An isoleucine on one of the target's strands offers a binder two things at once: a backbone to hydrogen bond with and a hydrophobic side chain to lean on. The target is a bacterial formyl transferase N-terminal domain-containing protein, and the starting design is a 94-residue minibinder. All structures and binding outcomes here come from computer prediction, and none is measured.

Target sequence: MILARYMQILSNKMCKDFYGKIINIHHSFLPSFKGAKPYHQAYEKGVKILGATAHYVSSELDEGPIIDQSVERVNHSKTPRDLELIGRDLESITLARAVKYHIERRIFINNSKTVIFN

Starting binder sequence: PSPAVRRRRAVLRALLRALALVRRRPREAEDDEEAPLDVQPQVVFDPDDPDRVEVDVGPTEPLPRDSPEGRRRRRRFLALRAEVRREYAEALRQ

Here is the predicted structure of the unmutated complex.
């Protein structure tokens, strides 16, 4: 999924020029959910963990190198709205941390993996 | 702190402020009409300027193009994207 202004014009070329330059954030559930309202689906399934994954975007499917992940336990007392608020916060924090590592030049990409230097 | 460190801290603060807009959409409580947009933020680094950082937002799945509902959701998405980008740019200037 490419949303940068330049990607609207030349998607394939922009993906090559932007390799290692686009960080995406995605919710990470077990089980995974498709479609709209993933946090409502998480509520209906009764998940006990919410997660978020930050990764570089790659032209090779959704398999860009993972930079960072976060998890938080949840329980039955959480409403779908509660899960969404918690999950969106996880996504935001995880994305910000991945960006911090990137702009501090602490990320080394080796094939499909990253190494984060201290 | 060096100018580069101050710049990076400003980027992170501005990013967090802009992403808060994505987080805060579900206030009106209707699952159908005013439900939060299911969106996926992205951070884009300029290949020609590694210190230039932009924030973008996209839908988690393709939006339907040919229905009134699809066109309404697209308009709401584009408005949110514009709001996120504006907030980021304004916060970065502060």
């Amino acid at each position: 999924m490419i949303l940068a202004r330049y990607m609207q014009i030349l998607s394939n070329k922009m993906c090559k020029d932007f390799y290692g330059k686009i960080i995406n954030i995605h919710h990470s559930f077990l089980p995974s959910f498709k479609g709209a309202k993933p946090y409502h689906q998480a509520y209906e399934k009764g998940v006990k963990i919410l997660g978020a994954t930050a990764h570089y975007v790659s032209s090779e499917l959704d398999e860009g190198p993972i930079i960072d992940q976060s998890v938080e336990r949840v329980n039955h007392s959480k409403t779908p709205r509660d899960l969404e608020l918690i999950g969106r916060d996880l996504e935001s924090i995880t994305l910000a941390r991945a960006v911090k590592y990137h702009i501090e030049r602490r990320i080394f990409i080796n094939n499909s993996k990253t190494v984060i230097f201290n | 702190p060096s100018p580069a460190v101050r710049r990076r801290r400003a980027v992170l603060r501005a990013l967090l402020r802009a992403l808060a807009l994505v987080r805060r959409r579900p206030r009106e409580a209707e699952d159908d009409e005013e439900a939060p947009l299911d969106v996926q933020p992205q951070v884009v680094f300029d290949p020609d300027d590694p210190d230039r950082v932009e924030v973008d937002v996209g839908p988690t799945e393709p939006l339907p193009r040919d229905s009134p509902e699809g066109r309404r959701r697209r308009r709401r998405f584009l408005a949110l994207r514009a709001e996120v980008r504006r907030e980021y740019a304004e916060a970065l200037r502060q």

The binder's first strand pairs with the target's backbone, Val43 with that isoleucine, Ile23, and Phe45 with Lys21. Its first helix lays Leu12, Leu15, Leu16 and Leu19 along a target helix, across Ser92, Leu95, Ala96 and Val99. Each design below makes one swap in the binder and is compared with the incumbent, the best design so far, which at first is the starting sequence.

Arg27Glu underperforms in silico by a wide margin. Arg27, in the binder's second helix, only grazes the target's Arg81, yet with glutamate the model cannot place the binder with confidence. So faint a contact does not explain the loss.

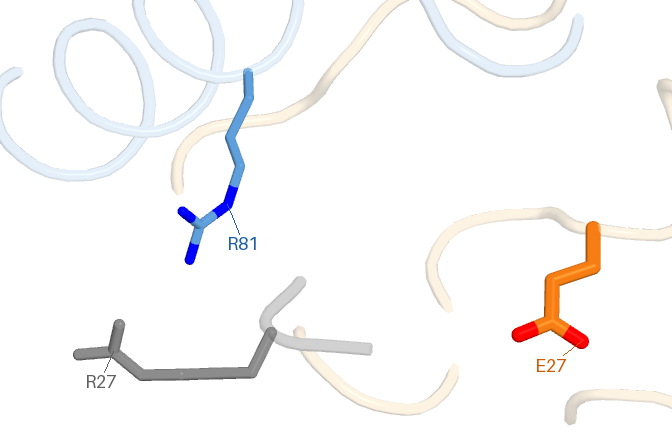
Arg27Glu, laid onto the earlier pose near Arg81, with the old side chain gray, the new one orange and the target's residues blue. Throughout, dashed lines are the polar contacts of just the one model drawn; the text follows the consensus of the predictions, so the two can differ.

With Gln42Glu, predicted affinity falls sharply. Gln42 sits in the binder's pairing strand against the target's Ile22 and Asn24, and the variant has no reliable binding mode. Glutamate has nearly the same shape, so the cost may lie in bringing a charge into a partly covered spot.

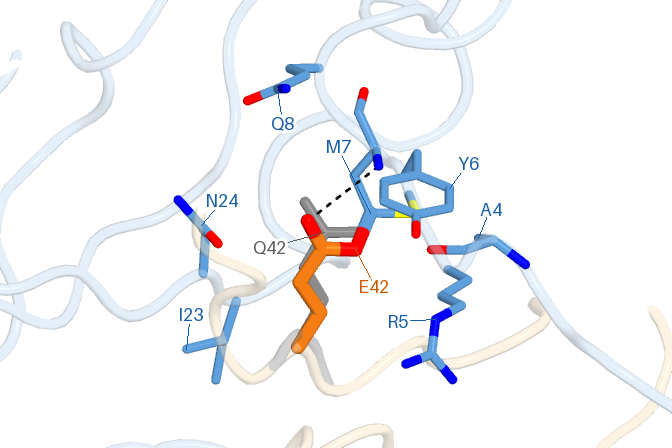
Gln42Glu with the target's Ile23, Asn24 and the stretch from Ala4 to Gln8.

Leu15Ala is expected to be a weaker binder. The leucine reaches from the first helix to the target's Ala96 and Val99, whereas alanine keeps no consistent contact and the binder shifts. A methyl group is probably too short to bridge the two helices.

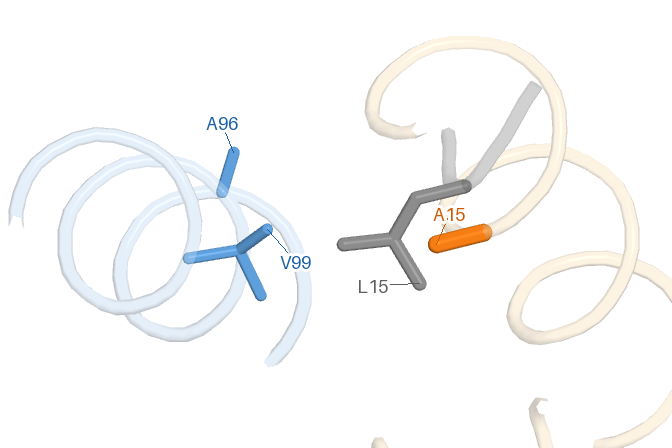
Leu15Ala beside the target's Ala96 and Val99.

Asp31Met is predicted to destabilize the complex severely. Asp31, in the second helix, just brushes the target's Lys37, and methionine leaves the binder's placement uncertain. Some attraction to the lysine may be lost, but the contacts do not account for a drop this large.

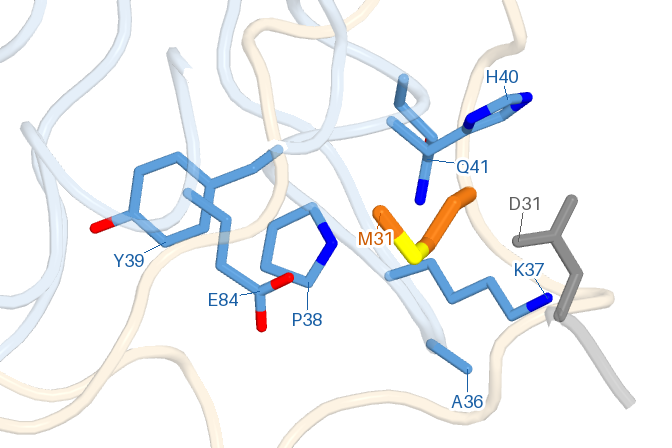
Asp31Met, laid onto the earlier pose, with the target's Ala36 to Gln41 and Glu84.

The modelled interaction gets weaker with Arg8Tyr. Near the start of the first helix, Arg8 lies against the target's Ile103 and Glu104. Tyrosine rests on Ala96 and Lys100 instead, in a shifted pose. The rigid ring may be a poor substitute for a flexible, charged side chain at this partly charged end of the site.

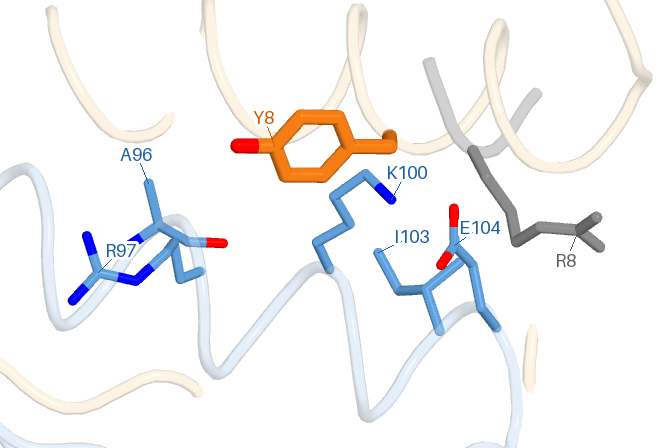
Arg8Tyr with the target's Ala96, Arg97, Lys100, Ile103 and Glu104.

Pro59Glu leaves predicted affinity about where it was. Pro59, in the binder's second strand, has no lasting contact with the target. The pose moves, but glutamate only skims the target's Arg5, apparently too lightly for the opposite charges to matter.

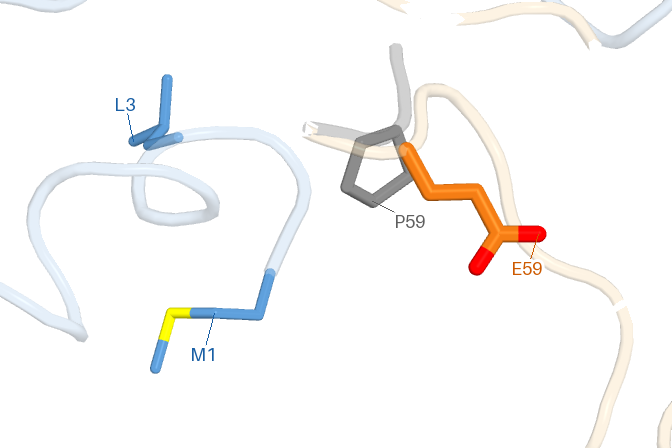
Pro59Glu near the target's Met1 and Leu3.

Gln42Leu underperforms the incumbent in silico. Leucine touches the same target residues as glutamine, Ile22 and Asn24, although the binder shifts. Losing the amide or changing the shape could be responsible, and the contacts do not settle which.

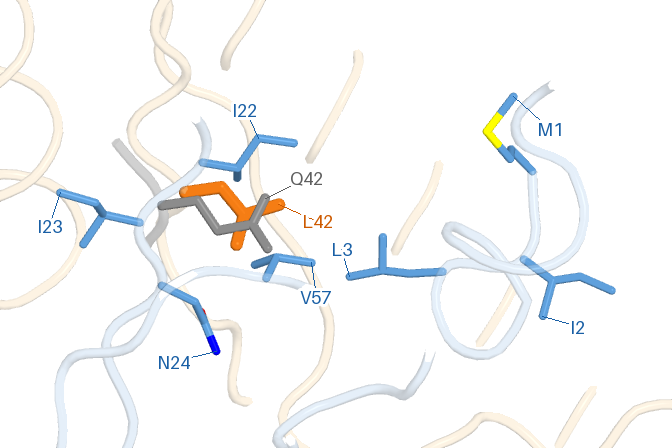
Gln42Leu with the target's Ile22, Ile23, Asn24 and Val57.

For Pro26Ile, the modelled interaction gets much weaker. Pro26 lies in the loop leading into the second helix and makes only glancing contact with the target's Arg81. With isoleucine, no dependable pose emerges. Proline restricts the backbone, so its role may be to shape the binder's own turn.

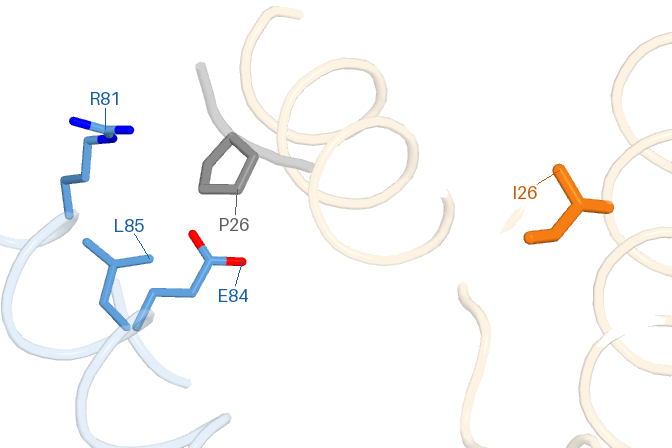
Pro26Ile, laid onto the earlier pose, near the target's Arg81, Glu84 and Leu85.

Phe45Pro is expected to be a far weaker binder. Phe45 makes a backbone hydrogen bond with the target's Lys21, and it nestles against that residue, Ile23, His102 and Ile103. The variant fails to dock convincingly. Proline removes the aromatic ring and has no backbone NH to donate, so it likely harms both the packing and the strand pairing.

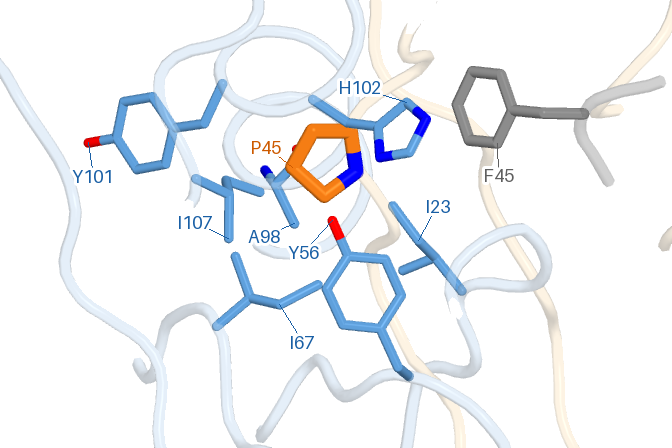
Phe45Pro, laid onto the earlier pose, with target residues including Ile23, Tyr101 and His102.

Predicted affinity falls steeply with Val43Met. Val43 pairs with the backbone of the target's Ile23 and tucks its side chain against Leu95 and Val99. With methionine, the model finds no arrangement it trusts. The longer side chain may not fit where the backbone pairing holds the two proteins so close.

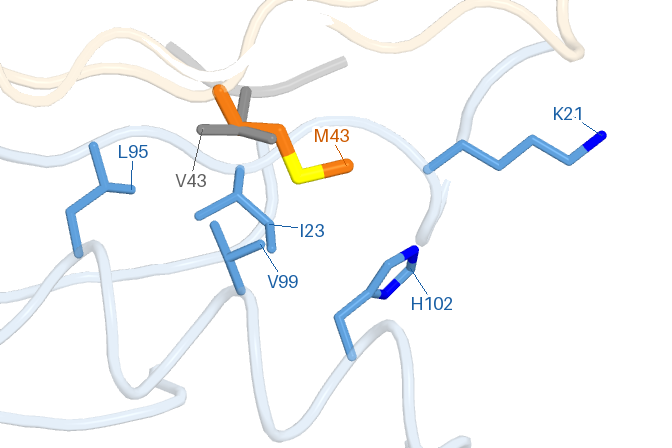
Val43Met among the target's Lys21, Ile23, Leu95, Val99 and His102.

Pro59Val performs on a par with the incumbent in silico. Where proline has no regular partner, valine just reaches the target's Leu3 as the pose shifts. Neither a charged nor a hydrophobic replacement makes a difference, which suggests that this position lies outside the working interface.

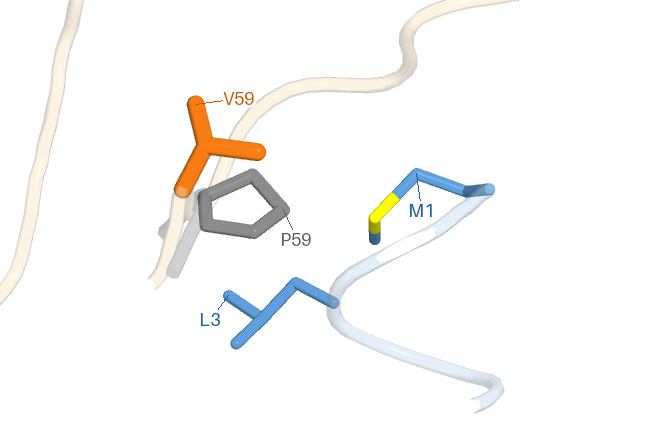
Pro59Val near the target's Met1 and Leu3.

Arg8Glu is predicted to stabilize the complex, and it becomes the incumbent. Glutamate keeps arginine's contacts with the target's Ile103 and Glu104 and adds a salt bridge to Lys100. The binder also resettles, bringing Leu12 onto the target's Ala96 and Leu16 onto Ser92. The salt bridge, which neither arginine nor tyrosine can make with a lysine, plausibly combines with this extra packing to outweigh the nearby like charge of Glu104.

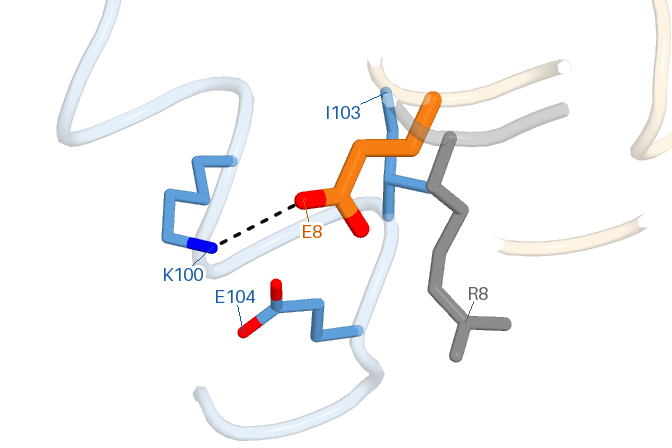
Arg8Glu with the target's Lys100, Ile103 and Glu104.

Added to this incumbent, Asp56Phe makes no appreciable difference to the modelled interaction. Asp56, in the second strand, has no persistent contact, while phenylalanine reaches the target's Tyr6 and Leu10. Hydrophobic contact away from the main site evidently need not bring a gain, and the swap is not kept.

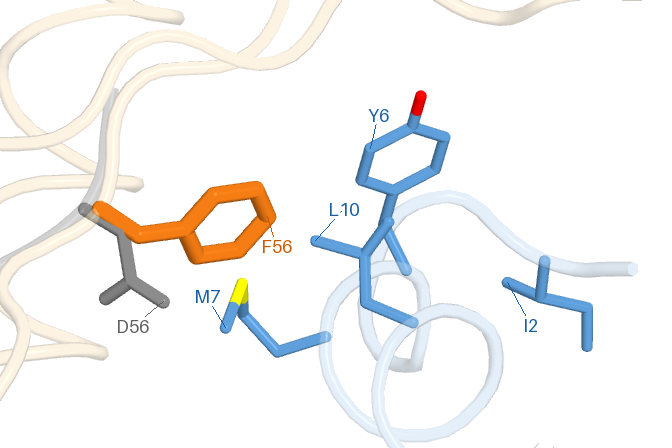
Asp56Phe with the target's Ile2, Tyr6, Met7 and Leu10.

Val43Leu is predicted to destabilize the complex greatly. Valine's backbone bond to the target's Ile23 and its fit against Leu95 and Val99 give way to an uncertain pose. Leucine and methionine are both longer than valine, and both lack the branch next to the backbone that suits a strand. Hydrophobicity alone seems insufficient here.

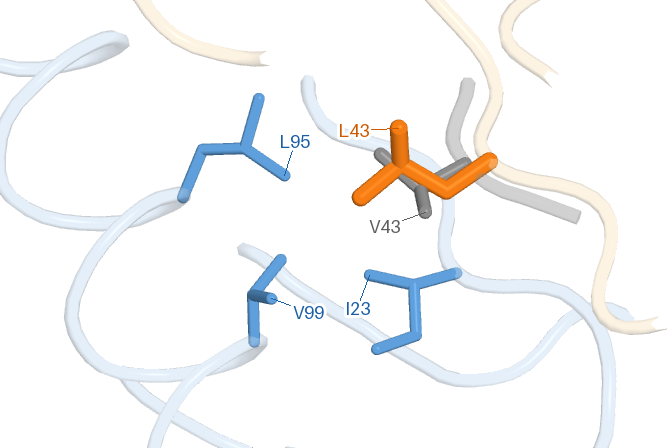
Val43Leu beside the target's Ile23, Leu95 and Val99.

With Gln42Ile, predicted affinity is essentially unchanged. In this incumbent, Gln42 touches the target's Ile22 and Asn24 and also hydrogen bonds to the latter. Isoleucine keeps the packing without that bond. The binder's Pro41 also loses its backbone bond to the target's Ile25, and its Asp38 leaves the target's Pro38. Isoleucine's preference for strands may compensate in a way leucine cannot, though the two are tested on different incumbents. Glutamine stays.

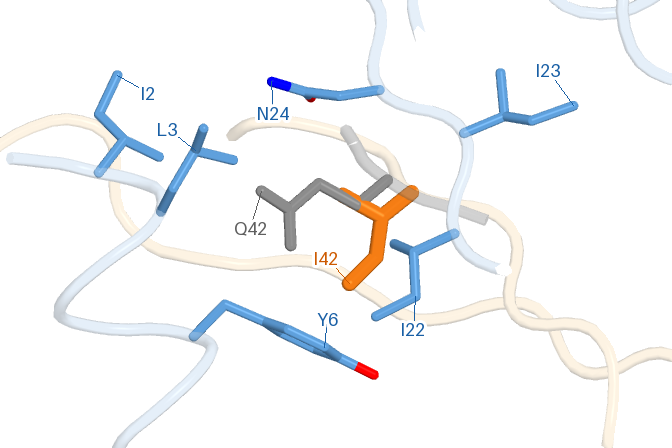
Gln42Ile with target residues including Ile22, Ile23 and Asn24.

Pro41Phe outperforms the incumbent in silico and takes its place, with Glu8 retained. Like proline, phenylalanine makes a backbone hydrogen bond with the target's Ile25 and rests against it, but its ring also reaches Leu95. As the pose adjusts, the binder's Leu19 meets the target's Glu91, and Arg23 forms a salt bridge with the same residue. Meanwhile the binder's Val11, Leu12 and Leu15 let go of Ile103, Lys100 and Leu95, respectively. The gain may come from filling hydrophobic space between the target's strand and helix, helped by the new charge pair.

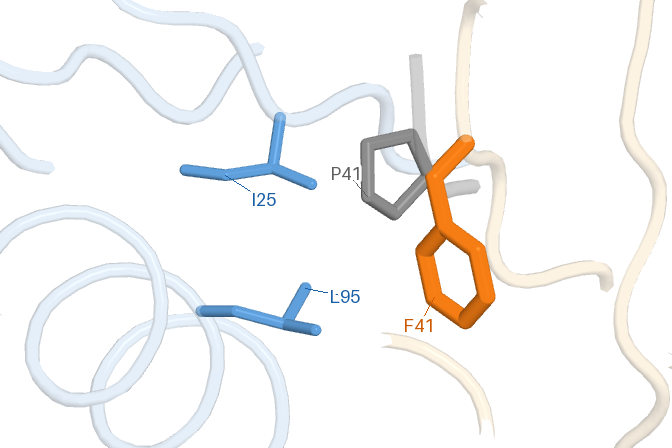
Pro41Phe against the target's Ile25 and Leu95.

Arg27Glu, now made on the incumbent carrying Arg8Glu + Pro41Phe, is expected to bind about equally well and is not adopted. Arg27 has no stable contact here. Glutamate lies against the target's Lys37, Pro38, Tyr39 and Glu84, hydrogen bonds to the backbone of Tyr39 and His40, and bonds to Glu84 through its own backbone. Repulsion from Glu84 and the loss of the binder's Phe45 contact with Ile103 may cancel these additions. The same swap is very costly in the starting design, so its effect depends on the rest of the binder.

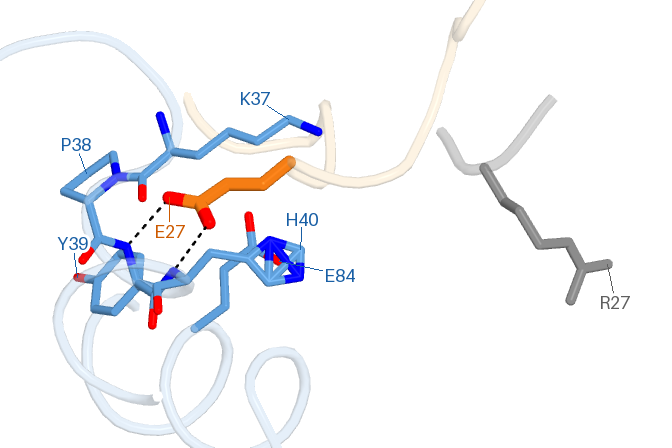
Arg27Glu, with the old binder laid onto the new pose, beside the target's Lys37, Pro38, Tyr39, His40 and Glu84.

The modelled interaction holds steady with Gln40Asn. In the incumbent, Gln40 of the pairing strand hardly reaches the target's Asn24, whereas asparagine sits against it and forms a hydrogen bond. The binder's Arg25 also gains a salt bridge to the target's Glu84, and Asp38 a hydrogen bond to His27. These polar contacts may do little more than replace bonds to water, and the incumbent stands.

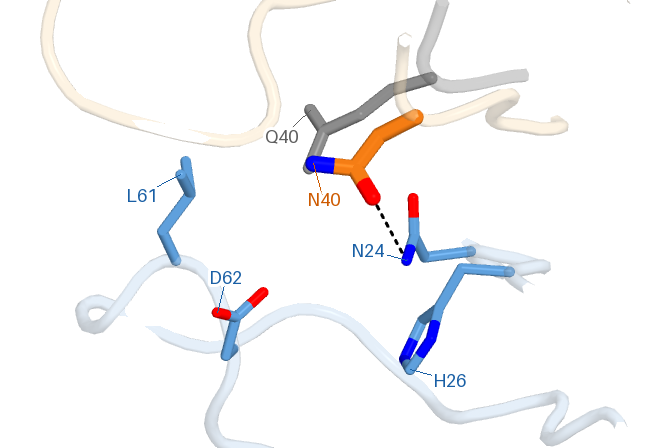
Gln40Asn with the target's Asn24, His26, Leu61 and Asp62.

The best design overall is Arg8Glu + Pro41Phe. It has a confidently modelled interface and is expected to be a much stronger binder than the starting design.

Its sequence is: PSPAVRRERAVLRALLRALALVRRRPREAEDDEEAPLDVQFQVVFDPDDPDRVEVDVGPTEPLPRDSPEGRRRRRRFLALRAEVRREYAEALRQ

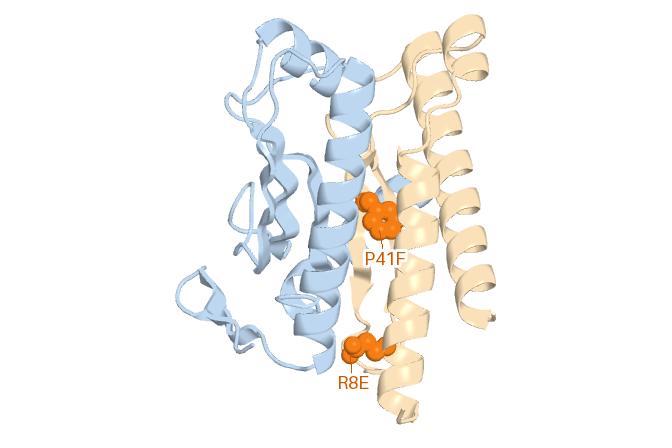
The whole final complex, with the target pale blue, the binder pale orange and the side chains changed by Arg8Glu + Pro41Phe as orange spheres.

For this target, the predictions favor a binder strand whose positions 41, 43 and 45 pair with the backbone of Ile25, Ile23 and Lys21. Their side chains matter too: an aromatic ring at 41 to reach the target's Leu95, a compact valine at 43 against Leu95 and Val99, and phenylalanine at 45 beside His102 and Ile103. Binder position 42 does best with glutamine or, in the one background tested, isoleucine.

Alongside the strand, the predictions favor a helix whose leucines cover the target's Ser92, Ala96 and Val99, with Leu15 kept at full size. Complementary charges flank that patch: the binder's Glu8 meets Lys100, and its Arg23, untested by any swap, meets Glu91.

The swaps predicted to hurt, and best avoided, are longer side chains at binder position 43, proline at 45, glutamate or leucine at 42, alanine at 15 and tyrosine at 8. Pro26, Arg27 and Asp31 call for caution despite their faint contacts, since replacing each is very costly in the starting design. Extra contacts from positions 40, 56 and 59 bring no predicted benefit.